# Side-chain changes in a minibinder against a DUF1249 protein

The target is a DUF1249 domain-containing protein from Pseudomonadota.

Target sequence: MSKSILNSRYWRHQIWAHKHHISLQDWHEDNFSLLMRLLPPRLHVGLRHQVRVDGQPILQVVQTEAFKYTSELNFCLLFEDEPSDNLLVRVYHDVNLAELWQAHQFDRSFQQLGGRADCGLKARRRYSLNCFFNKWLRHLLKKGYAGSGWYVQNKPIAETQF

Starting binder sequence: MSKAKQEYNKELVEYVLGMLGHDKYEEIIDKLLKSSKNPIWDLIDLYFFLEDILENGFSKEEIDEKFEEFLEYLEKKQ

The two are predicted to dock like this:
Amino acid sequence: MSKSILNSRYWRHQIWAHKHHISLQDWHEDNFSLLMRLLPPRLHVGLRHQVRVDGQPILQVVQTEAFKYTSELNFCLLFEDEPSDNLLVRVYHDVNLAELWQAHQFDRSFQQLGGRADCGLKARRRYSLNCFFNKWLRHLLKKGYAGSGWYVQNKPIAETQF
Amino acid sequence: MSKAKQEYNKELVEYVLGMLGHDKYEEIIDKLLKSSKNPIWDLIDLYFFLEDILENGFSKEEIDEKFEEFLEYLEKKQ
């Protein structure tokens, strides 16, 4: 194992400082702002909205639920029309918050690594998930996914992804 | 895995891990670049793994064992 991979002092400082400097609500607020820059101006429930950036995979969003003050969105990337990763996002329009909603079924191999599943662990994972969501949204915007390039795709996608 | 997906995986991993000291995760990067079907979820699992390491105060030997187990976990997922 290389020393650079296991420099836990550096990692502990980076992760700890990051968490204590930015709250979960700060992540949710910033993620909402980034998401509003990313999304098309109007989403139609159930329709596949896509945007293409030259040299990049197609980004797809499907609004799966529309409630009075909340939306549920499914994001994925398409590589040669095959979907990859399914990210569920909940948007709270009345309070301008967006969160990446943990699909609950993380592999139990994680717990075999000596982790304990308790209430404190769930809170830490929610924090890290939305910190990652922030980085992913920034990555997408940096690549040029945004603005007026969105369109509705009517062609079927592989049904077996679900 | 398509070449386009490998290139995207590389860019995403380098972007995310570069913000966290990218050079420290060379084996994980190699694994994700070569074989991950769901790179975003694999990176999320990495975040959870690292958080567990930091919160539990494992010894160096225990960390080495956990790292090998995580690499096996990533391989089995593919």
């Amino acid at each position: 194992m290389s020393k650079s991979i296991l420099n836990s002092r550096y990692w502990r400082h980076q992760i700890w400082a990051h968490k204590h400097h930015i709250s979960l609500q700060d992540w949710h607020e910033d993620n909402f702002s980034l998401l509003m820059r990313l999304l098309p101006p109007r989403l139609h429930v159930g329709l596949r909205h896509q945007v293409r950036v030259d040299g990049q995979p197609i980004l797809q969003v499907v609004q799966t639920e529309a409630f009075k003050y909340t939306s549920e969105l499914n994001f994925c990337l398409l590589f040669e029309d095959e979907p990859s990763d399914n990210l569920l996002v909940r948007v709270y329009h009345d309070v301008n918050l967006a969160e990446l909603w943990q699909a609950h079924q993380f592999d139990r191999s994680f717990q075999q690594l000596g982790g304990r599943a308790d209430c404190g662990l769930k809170a830490r994972r929610r924090y890290s998930l939305n910190c990652f969501f922030n980085k992913w949204l920034r990555h997408l915007l940096k690549k040029g996914y945004a603005g007026s390039g969105w369109y509705v795709q009517n062609k079927p996608i592989a049904e077996t992804q679900f | 895995m398509s070449k386009a997906k490998q290139e995207y995986n590389k860019e995403l991993v380098e972007y995310v891990l570069g913000m966290l000291g990218h050079d420290k995760y060379e084996e994980i990067i190699d694994k994700l670049l070569k074989s991950s079907k769901n790179p975003i979820w694999d990176l999320i699992d990495l975040y959870f793994f690292l958080e567990d390491i930091l919160e539990n105060g494992f010894s160096k030997e225990e960390i080495d064992e956990k790292f090998e187990e995580f690499l096996e976990y990533l391989e089995k997922k593919q």

All structures and binding outcomes described here are computed rather than measured.

## Design 1: E27H

E27H changes a residue in helix 2 of the starting binder, which has no reliable placement on the target and thus no assignable contacts. The design outperforms the start in silico and becomes the baseline. H27 makes no consistent contact with the target, so contacts do not explain the gain.

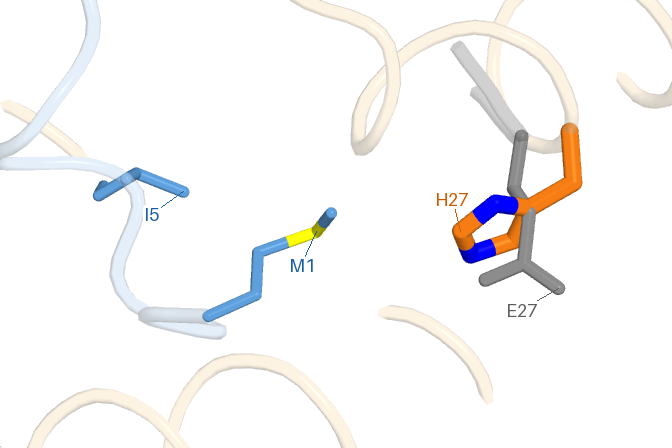
E27H with target M1 and I5, showing the old side chain in gray, the new one in orange and target residues in blue. Dashes in these pictures mark polar contacts in a single prediction; only those that persist from model to model count as bonds in the text.

## Design 2: W41D

W41D replaces a helix 3 tryptophan that hydrogen-bonds to target D85 and Q105 and rests against Q102, Q105 and L129. Predicted affinity is far lower than the baseline's. The binder no longer docks reliably, probably because aspartate cannot cover the same surface and brings a negative charge toward target D85.

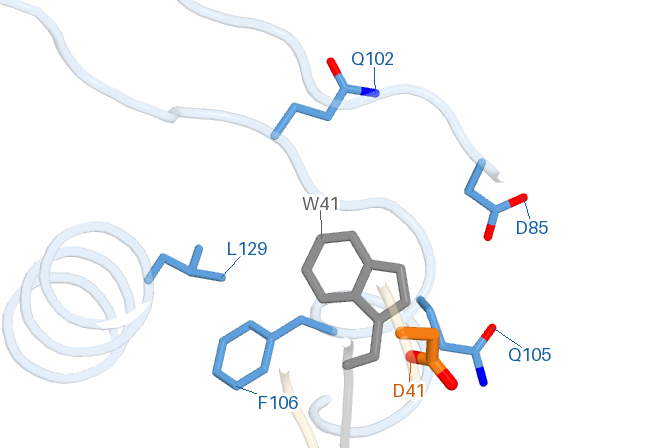
W41D with target D85, Q102, Q105, F106 and L129.

## Design 3: W41L

W41L puts leucine in place of the same tryptophan, beside target D85, Q102, Q105 and L129. This design scores below the baseline, and its placement is also uncertain. Hydrophobicity alone appears insufficient: both substitutions suggest that the site favors the broad indole ring and its hydrogen-bond donor. W41 stays.

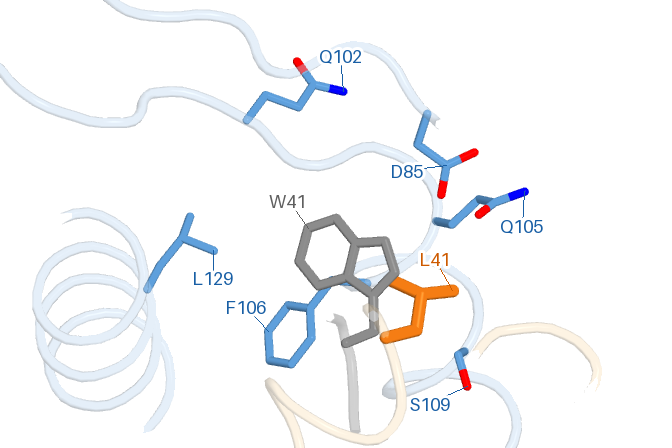
W41L among target D85, Q102, Q105 and L129.

## Design 4: M19D

In helix 1, M19D alters a methionine that only grazes target Y10 and Q14. The predicted effect is negative, and the change is dropped. No dependable binding mode remains. Such light contacts hardly explain this, although aspartate's charge and low helix propensity may contribute.

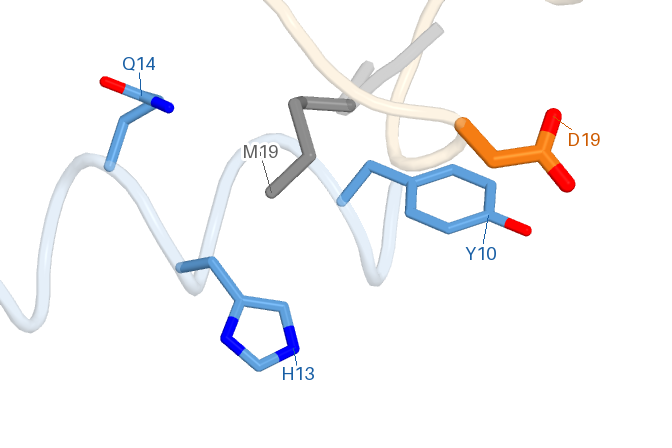
M19D laid onto the earlier design's pose, with target Y10, H13 and Q14.

## Design 5: K76R

K76R exchanges basic residues at a helix 4 position with no persistent target contact. Predicted affinity is essentially unchanged, and the baseline keeps K76. The arginine also stays clear of the target, consistent with a conservative change outside the interface.

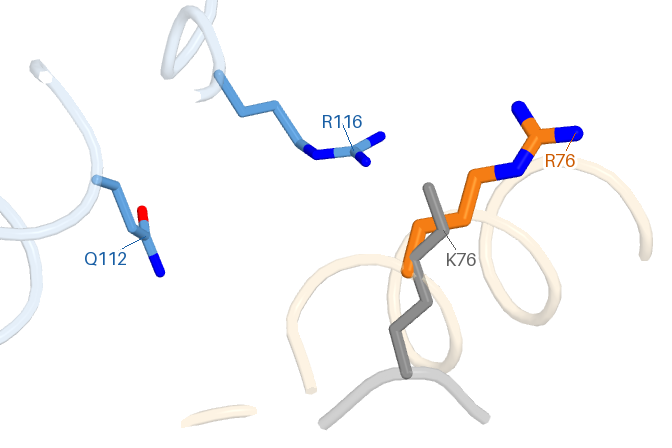
K76R with target Q112 and R116.

## Design 6: D45E

D45E lengthens a helix 3 side chain that forms a salt bridge with target R125. The result is a poorer predicted binder, so D45 remains. Although the charge is preserved, the complex becomes poorly defined, perhaps because the extra methylene misplaces the carboxylate.

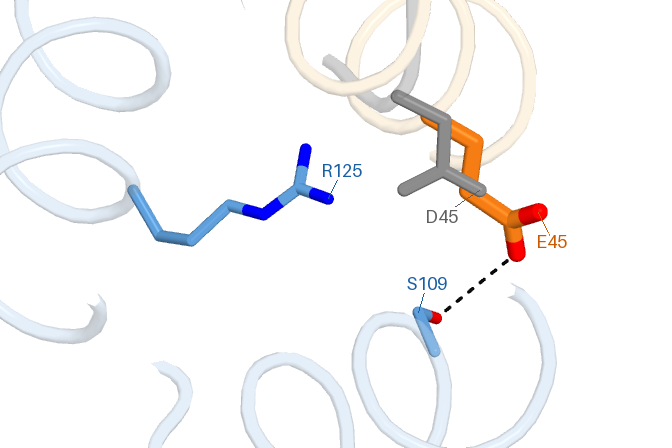
D45E with target S109 and R125.

## Design 7: L12Q, N38D and K60P

L12Q replaces a helix 1 leucine lying against target W136 and H139, N38D a loop asparagine touching target D85, and K60P a helix 4 lysine that brushes target S2. Together they underperform the baseline by a wide margin in silico and are discarded.

The model yields no reliable arrangement. Glutamine may weaken a hydrophobic contact, aspartate may repel target D85, and proline may distort the backbone, but these effects cannot be separated.

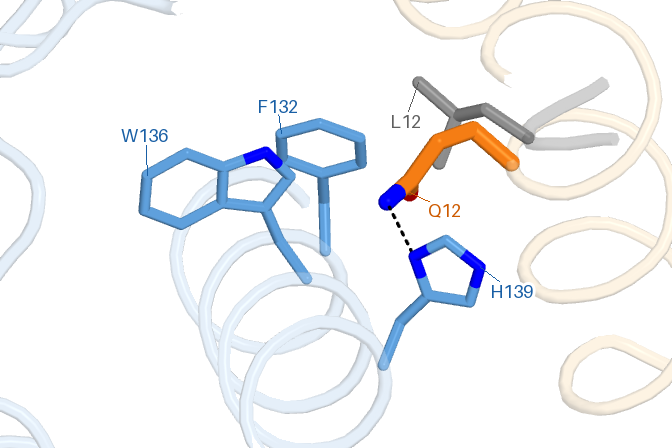
L12Q with target F132, W136 and H139.

## Design 8: A4Q, Y15D and I44V

In helix 1, A4Q changes a contact with target F79, and Y15D removes a ring lying along target K135, R138 and H139. In helix 3, I44V trims a side chain touching target L129 and F132. The combination scores above the baseline, and all three changes are carried forward.

Binder Q4 hydrogen-bonds to the backbone of target Q56 and touches P57 and F79. Binder D15 hydrogen-bonds to target H139 and forms a salt bridge with K142, while binder V44 keeps the isoleucine's partners. The binder also shifts, bringing its Y47 against target S128 and F132 and giving up contacts with target I5 and L6. An acid plausibly suits the basic patch around target K142, but no single change can be credited.

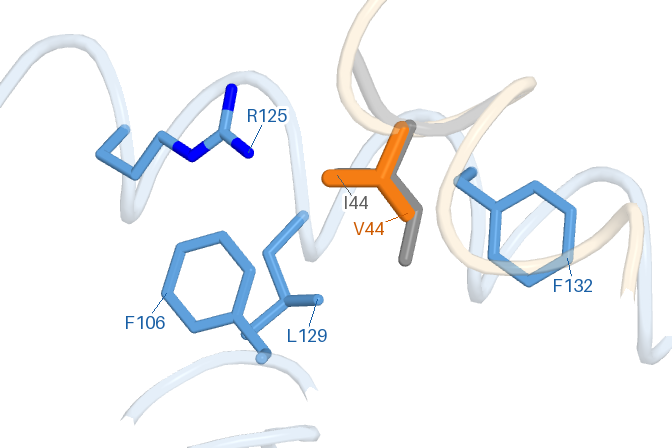
I44V with target F106, R125, L129 and F132.

## Design 9: D42P

D42P places proline early in helix 3, where aspartate has no lasting target contact. Predicted affinity is higher, making this the new baseline. P42 does not engage the target either, but binder V16 now meets target K135 and binder Y25 meets target Y10. The benefit is probably indirect, as proline can stiffen the first turn of a helix.

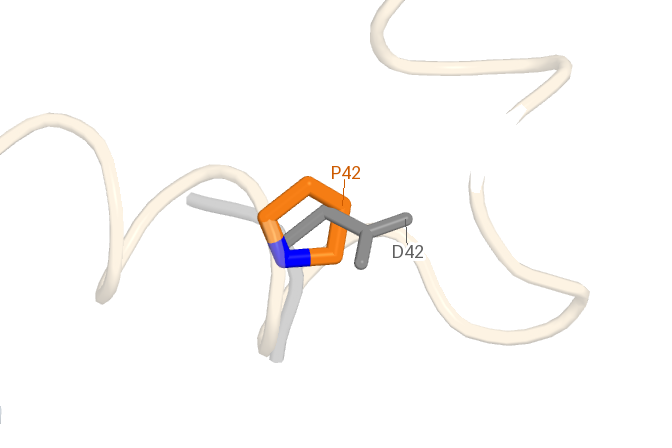
D42P, with no target residue near enough to draw.

## Design 10: F58W

F58W enlarges a loop aromatic that has no regular partner on the target. The design underperforms in silico and is set aside. W58 gains no stable contact, and a backbone hydrogen bond between binder L20 and target R12 disappears. The larger ring may disturb the interface indirectly, though local contacts do not show how.

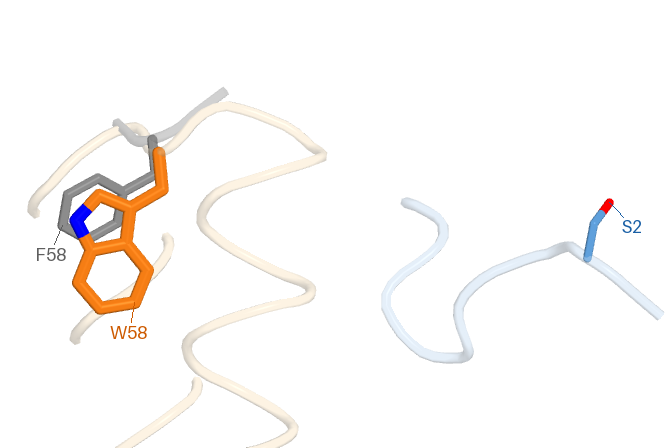
F58W with target S2.

## Design 11: M19K

M19K introduces a positive charge where methionine now lies against target K135 and R138. This design scores far below the baseline, and M19 is retained.

The binder moves, leaving its K19 only skimming target S8. Binder E55 gains contact with target R124, but the binder's L20 backbone bond, Y25 contact and D45 salt bridge are lost. Repulsion from the basic target residues is plausible, although the earlier M19D result suggests a broader preference for an uncharged side chain.

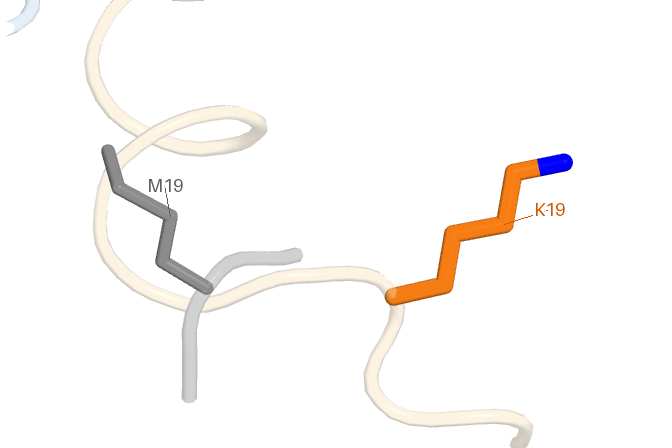
M19K with the old binder laid onto the new pose and no target residue close enough to draw.

## Design 12: H22N, Y25I and Y47F

H22N alters a loop residue touching target R9 and Y10. Y25I removes a loop tyrosine that contacts target Y10 and W11 and hydrogen-bonds to the Y10 backbone. Y47F removes the hydroxyl from a helix 3 ring set against target Q14, S128, C131 and F132. The predicted effect is strongly negative, and the baseline stands.

The binder cannot be placed with confidence. Its loop may lose its hold around target Y10, but this design alone cannot assign the cause.

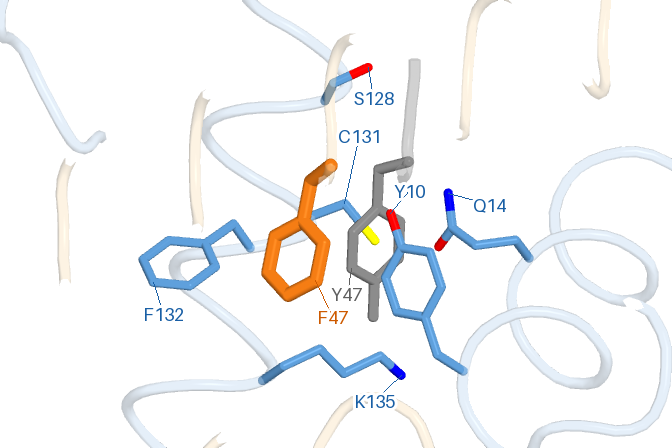
Y47F with target Y10, Q14, S128, C131, F132 and K135.

## Design 13: F48M

F48M replaces a helix 3 ring that leans on target R124 and R125, at a position whose backbone hydrogen-bonds to target S128. The design is a better predicted binder and takes over as the baseline.

M48 preserves these interactions and adds packing against target F110 and S128, while binder H22 reaches target W11. Flexible methionine probably follows this uneven surface more closely than a rigid ring does.

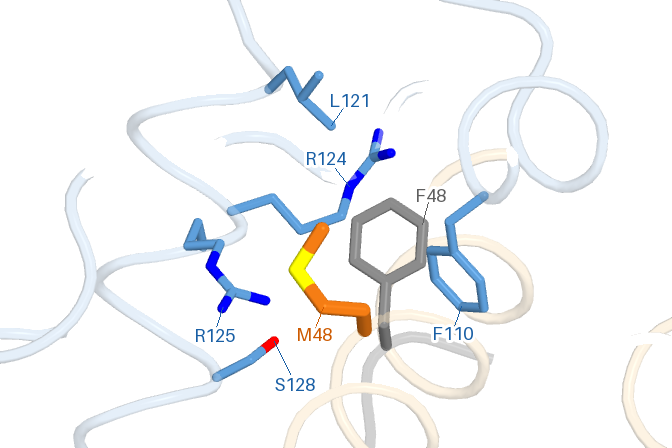
F48M among target F110, L121, R124, R125 and S128.

## Design 14: L12F

L12F enlarges the helix 1 leucine that meets target W136 and H139. Predicted affinity is lower, so leucine stays.

F12 has the same partners, but the binder repositions. Helix 1 gains contacts with target E80, H139 and F132, while binder L20 and N38 lose their hydrogen bonds to target R12 and D85, and binder I40 leaves target F132. The ring seems to fit only at the expense of interactions elsewhere.

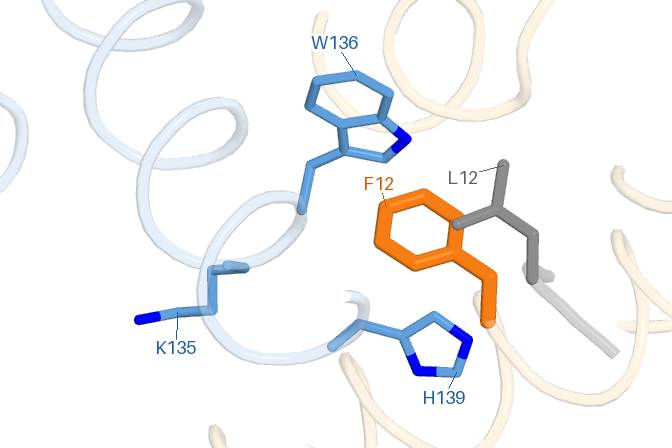
L12F with target K135, W136 and H139.

## Design 15: Y47F

Y47F now appears alone, at the tyrosine contacting target Q14, S128, C131 and F132. It scores about level with the baseline and is not adopted.

F47 keeps the same neighbors. Binder L20 gains a backbone hydrogen bond to target H13, and binder N38 loses its packing against target D85. The hydroxyl appears dispensable, which points toward H22N, Y25I or both as the liability in design 12.

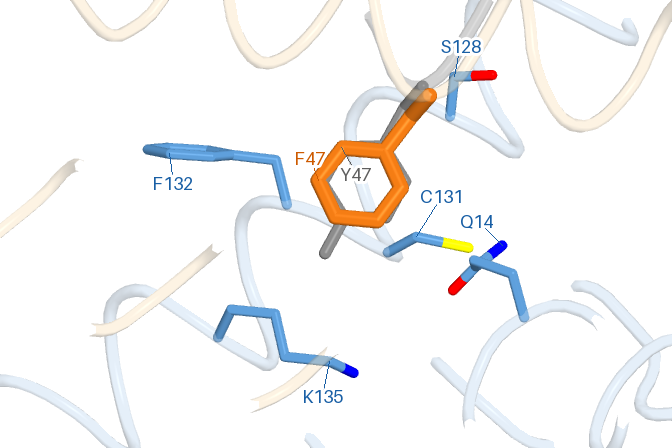
Y47F with target Q14, S128, C131, F132 and K135.

## Design 16: L12F, I40K and L43I

L12F, at the contact with target W136 and H139, is combined with I40K and L43I in helix 3. Binder I40 touches target L87 and F132, and binder L43 also meets F132. This is a much poorer predicted binder, and none of the changes is kept.

In a shifted complex, binder F12 adds target F132 and K135, and binder I43 retains F132, but K40 has no stable partner. Binder S2 separates from target D81, and the binder's L20 backbone bond breaks. The drop exceeds that of L12F alone, suggesting an added cost in helix 3, plausibly from placing charge in a hydrophobic patch.

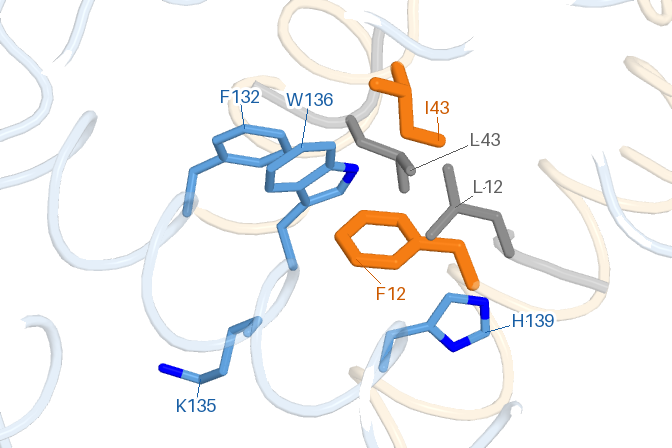
L12F and L43I with target F132, K135, W136 and H139.

## Design 17: V16A

V16A shrinks a helix 1 valine resting on target K135. Predicted affinity is much lower, and the baseline retains valine.

A16 touches target F132 and K135 and hydrogen-bonds to K135 through its backbone. The binder shifts and gains other contacts, but its Y8, D15 and M19 lose packing against target P57, H139 and R138, respectively. Valine's bulk may hold helix 1 at the spacing its neighbors need.

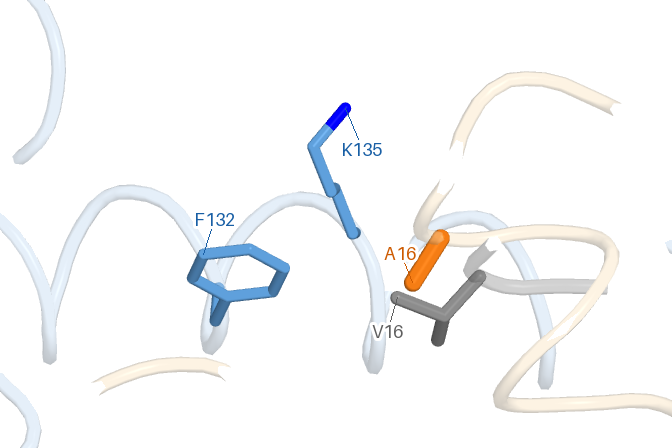
V16A with target F132 and K135.

## Design 18: K5R, N56F and D64R

K5R changes a helix 1 lysine that touches target F79 and forms a salt bridge with E82. N56F in helix 3 replaces a marginal contact with target R124, and D64R in helix 4 replaces faint contacts with target K3, S4 and I5. The set underperforms the baseline in silico and is not retained.

Binder R5 keeps target F79, pairs with D81 and hydrogen-bonds to the E82 backbone. Binder F56 and R64 reach target R116 and L6, respectively. Despite further gains, hydrogen bonds from binder S2 and L20 are lost. These losses may outweigh the additions, but the responsible change is unresolved.

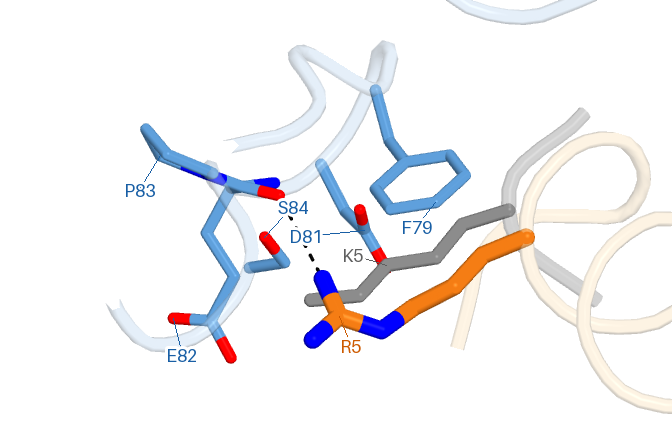
K5R with target F79, D81, E82, P83 and S84.

## Design 19: I40K

I40K alone replaces the isoleucine nestled against target L87 and F132. The design scores far below the baseline and is rejected.

K40 makes only glancing contact with target E82, D85 and Q105. The binder shifts, making some new contacts but losing its L20 and N38 hydrogen bonds and its H22 contact with target W11. Lysine probably cannot be buried in the hydrophobic patch, and this change could account for much of the loss in design 16.

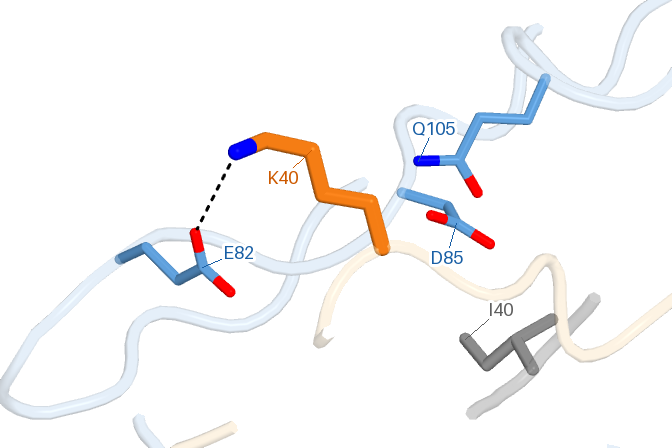
I40K with the old binder laid onto the new pose, alongside target E82, D85 and Q105.

## Final design

Design 13 is the best overall and far outperforms the start in silico, with a confidently modelled interface. It carries A4Q, Y15D, E27H, D42P, I44V and F48M.

Final sequence: MSKQKQEYNKELVEDVLGMLGHDKYEHIIDKLLKSSKNPIWPLVDLYMFLEDILENGFSKEEIDEKFEEFLEYLEKKQ

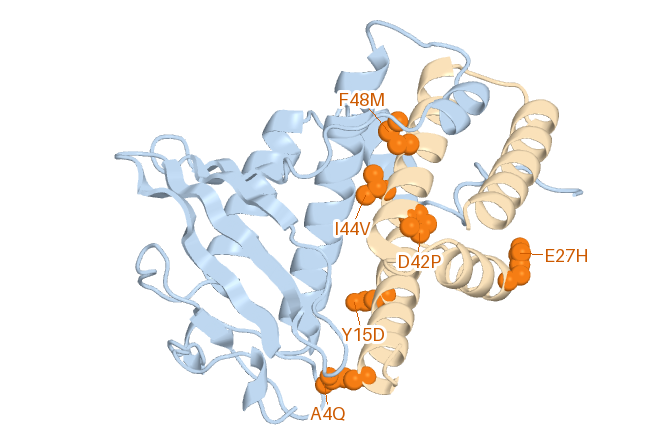
The whole final complex, with the target in pale blue, the binder in pale orange and side chains that differ from the start as orange spheres.

## What the target wants from a binder

The predictions favor a hydrophobic center of closely fitted side chains. Binder I40, L43, V44 and Y47 gather around target F132, with either tyrosine or phenylalanine serving at 47. Methionine is preferred to phenylalanine at binder position 48, against target F110, R124 and R125. On helix 1, medium-sized nonpolar L12, V16 and M19 cover target K135, W136, R138 and H139. Binder L17, L20, L46 and L50 surround target W11, although these positions are untested.

Polar interactions border this center. Binder position 41 favors tryptophan, which, like binder N38, hydrogen-bonds to target D85. Binder E11 and D15 pair with target K143 and K142, binder D52 and E55 with target R124, and binder K5 with target E82. The backbone bond between binder L20 and target R12 seems worth preserving, as many poorer predicted binders lose it. Binder H27 and P42 are favored without steady target contacts.

The predictions argue against charge at binder position 19, lysine at 40, aspartate or leucine at 41, phenylalanine at 12, alanine at 16, glutamate at 45 and tryptophan at 58, and they suggest caution with the H22 and Y25 loop. New contacts do not ensure higher predicted affinity when they displace established ones.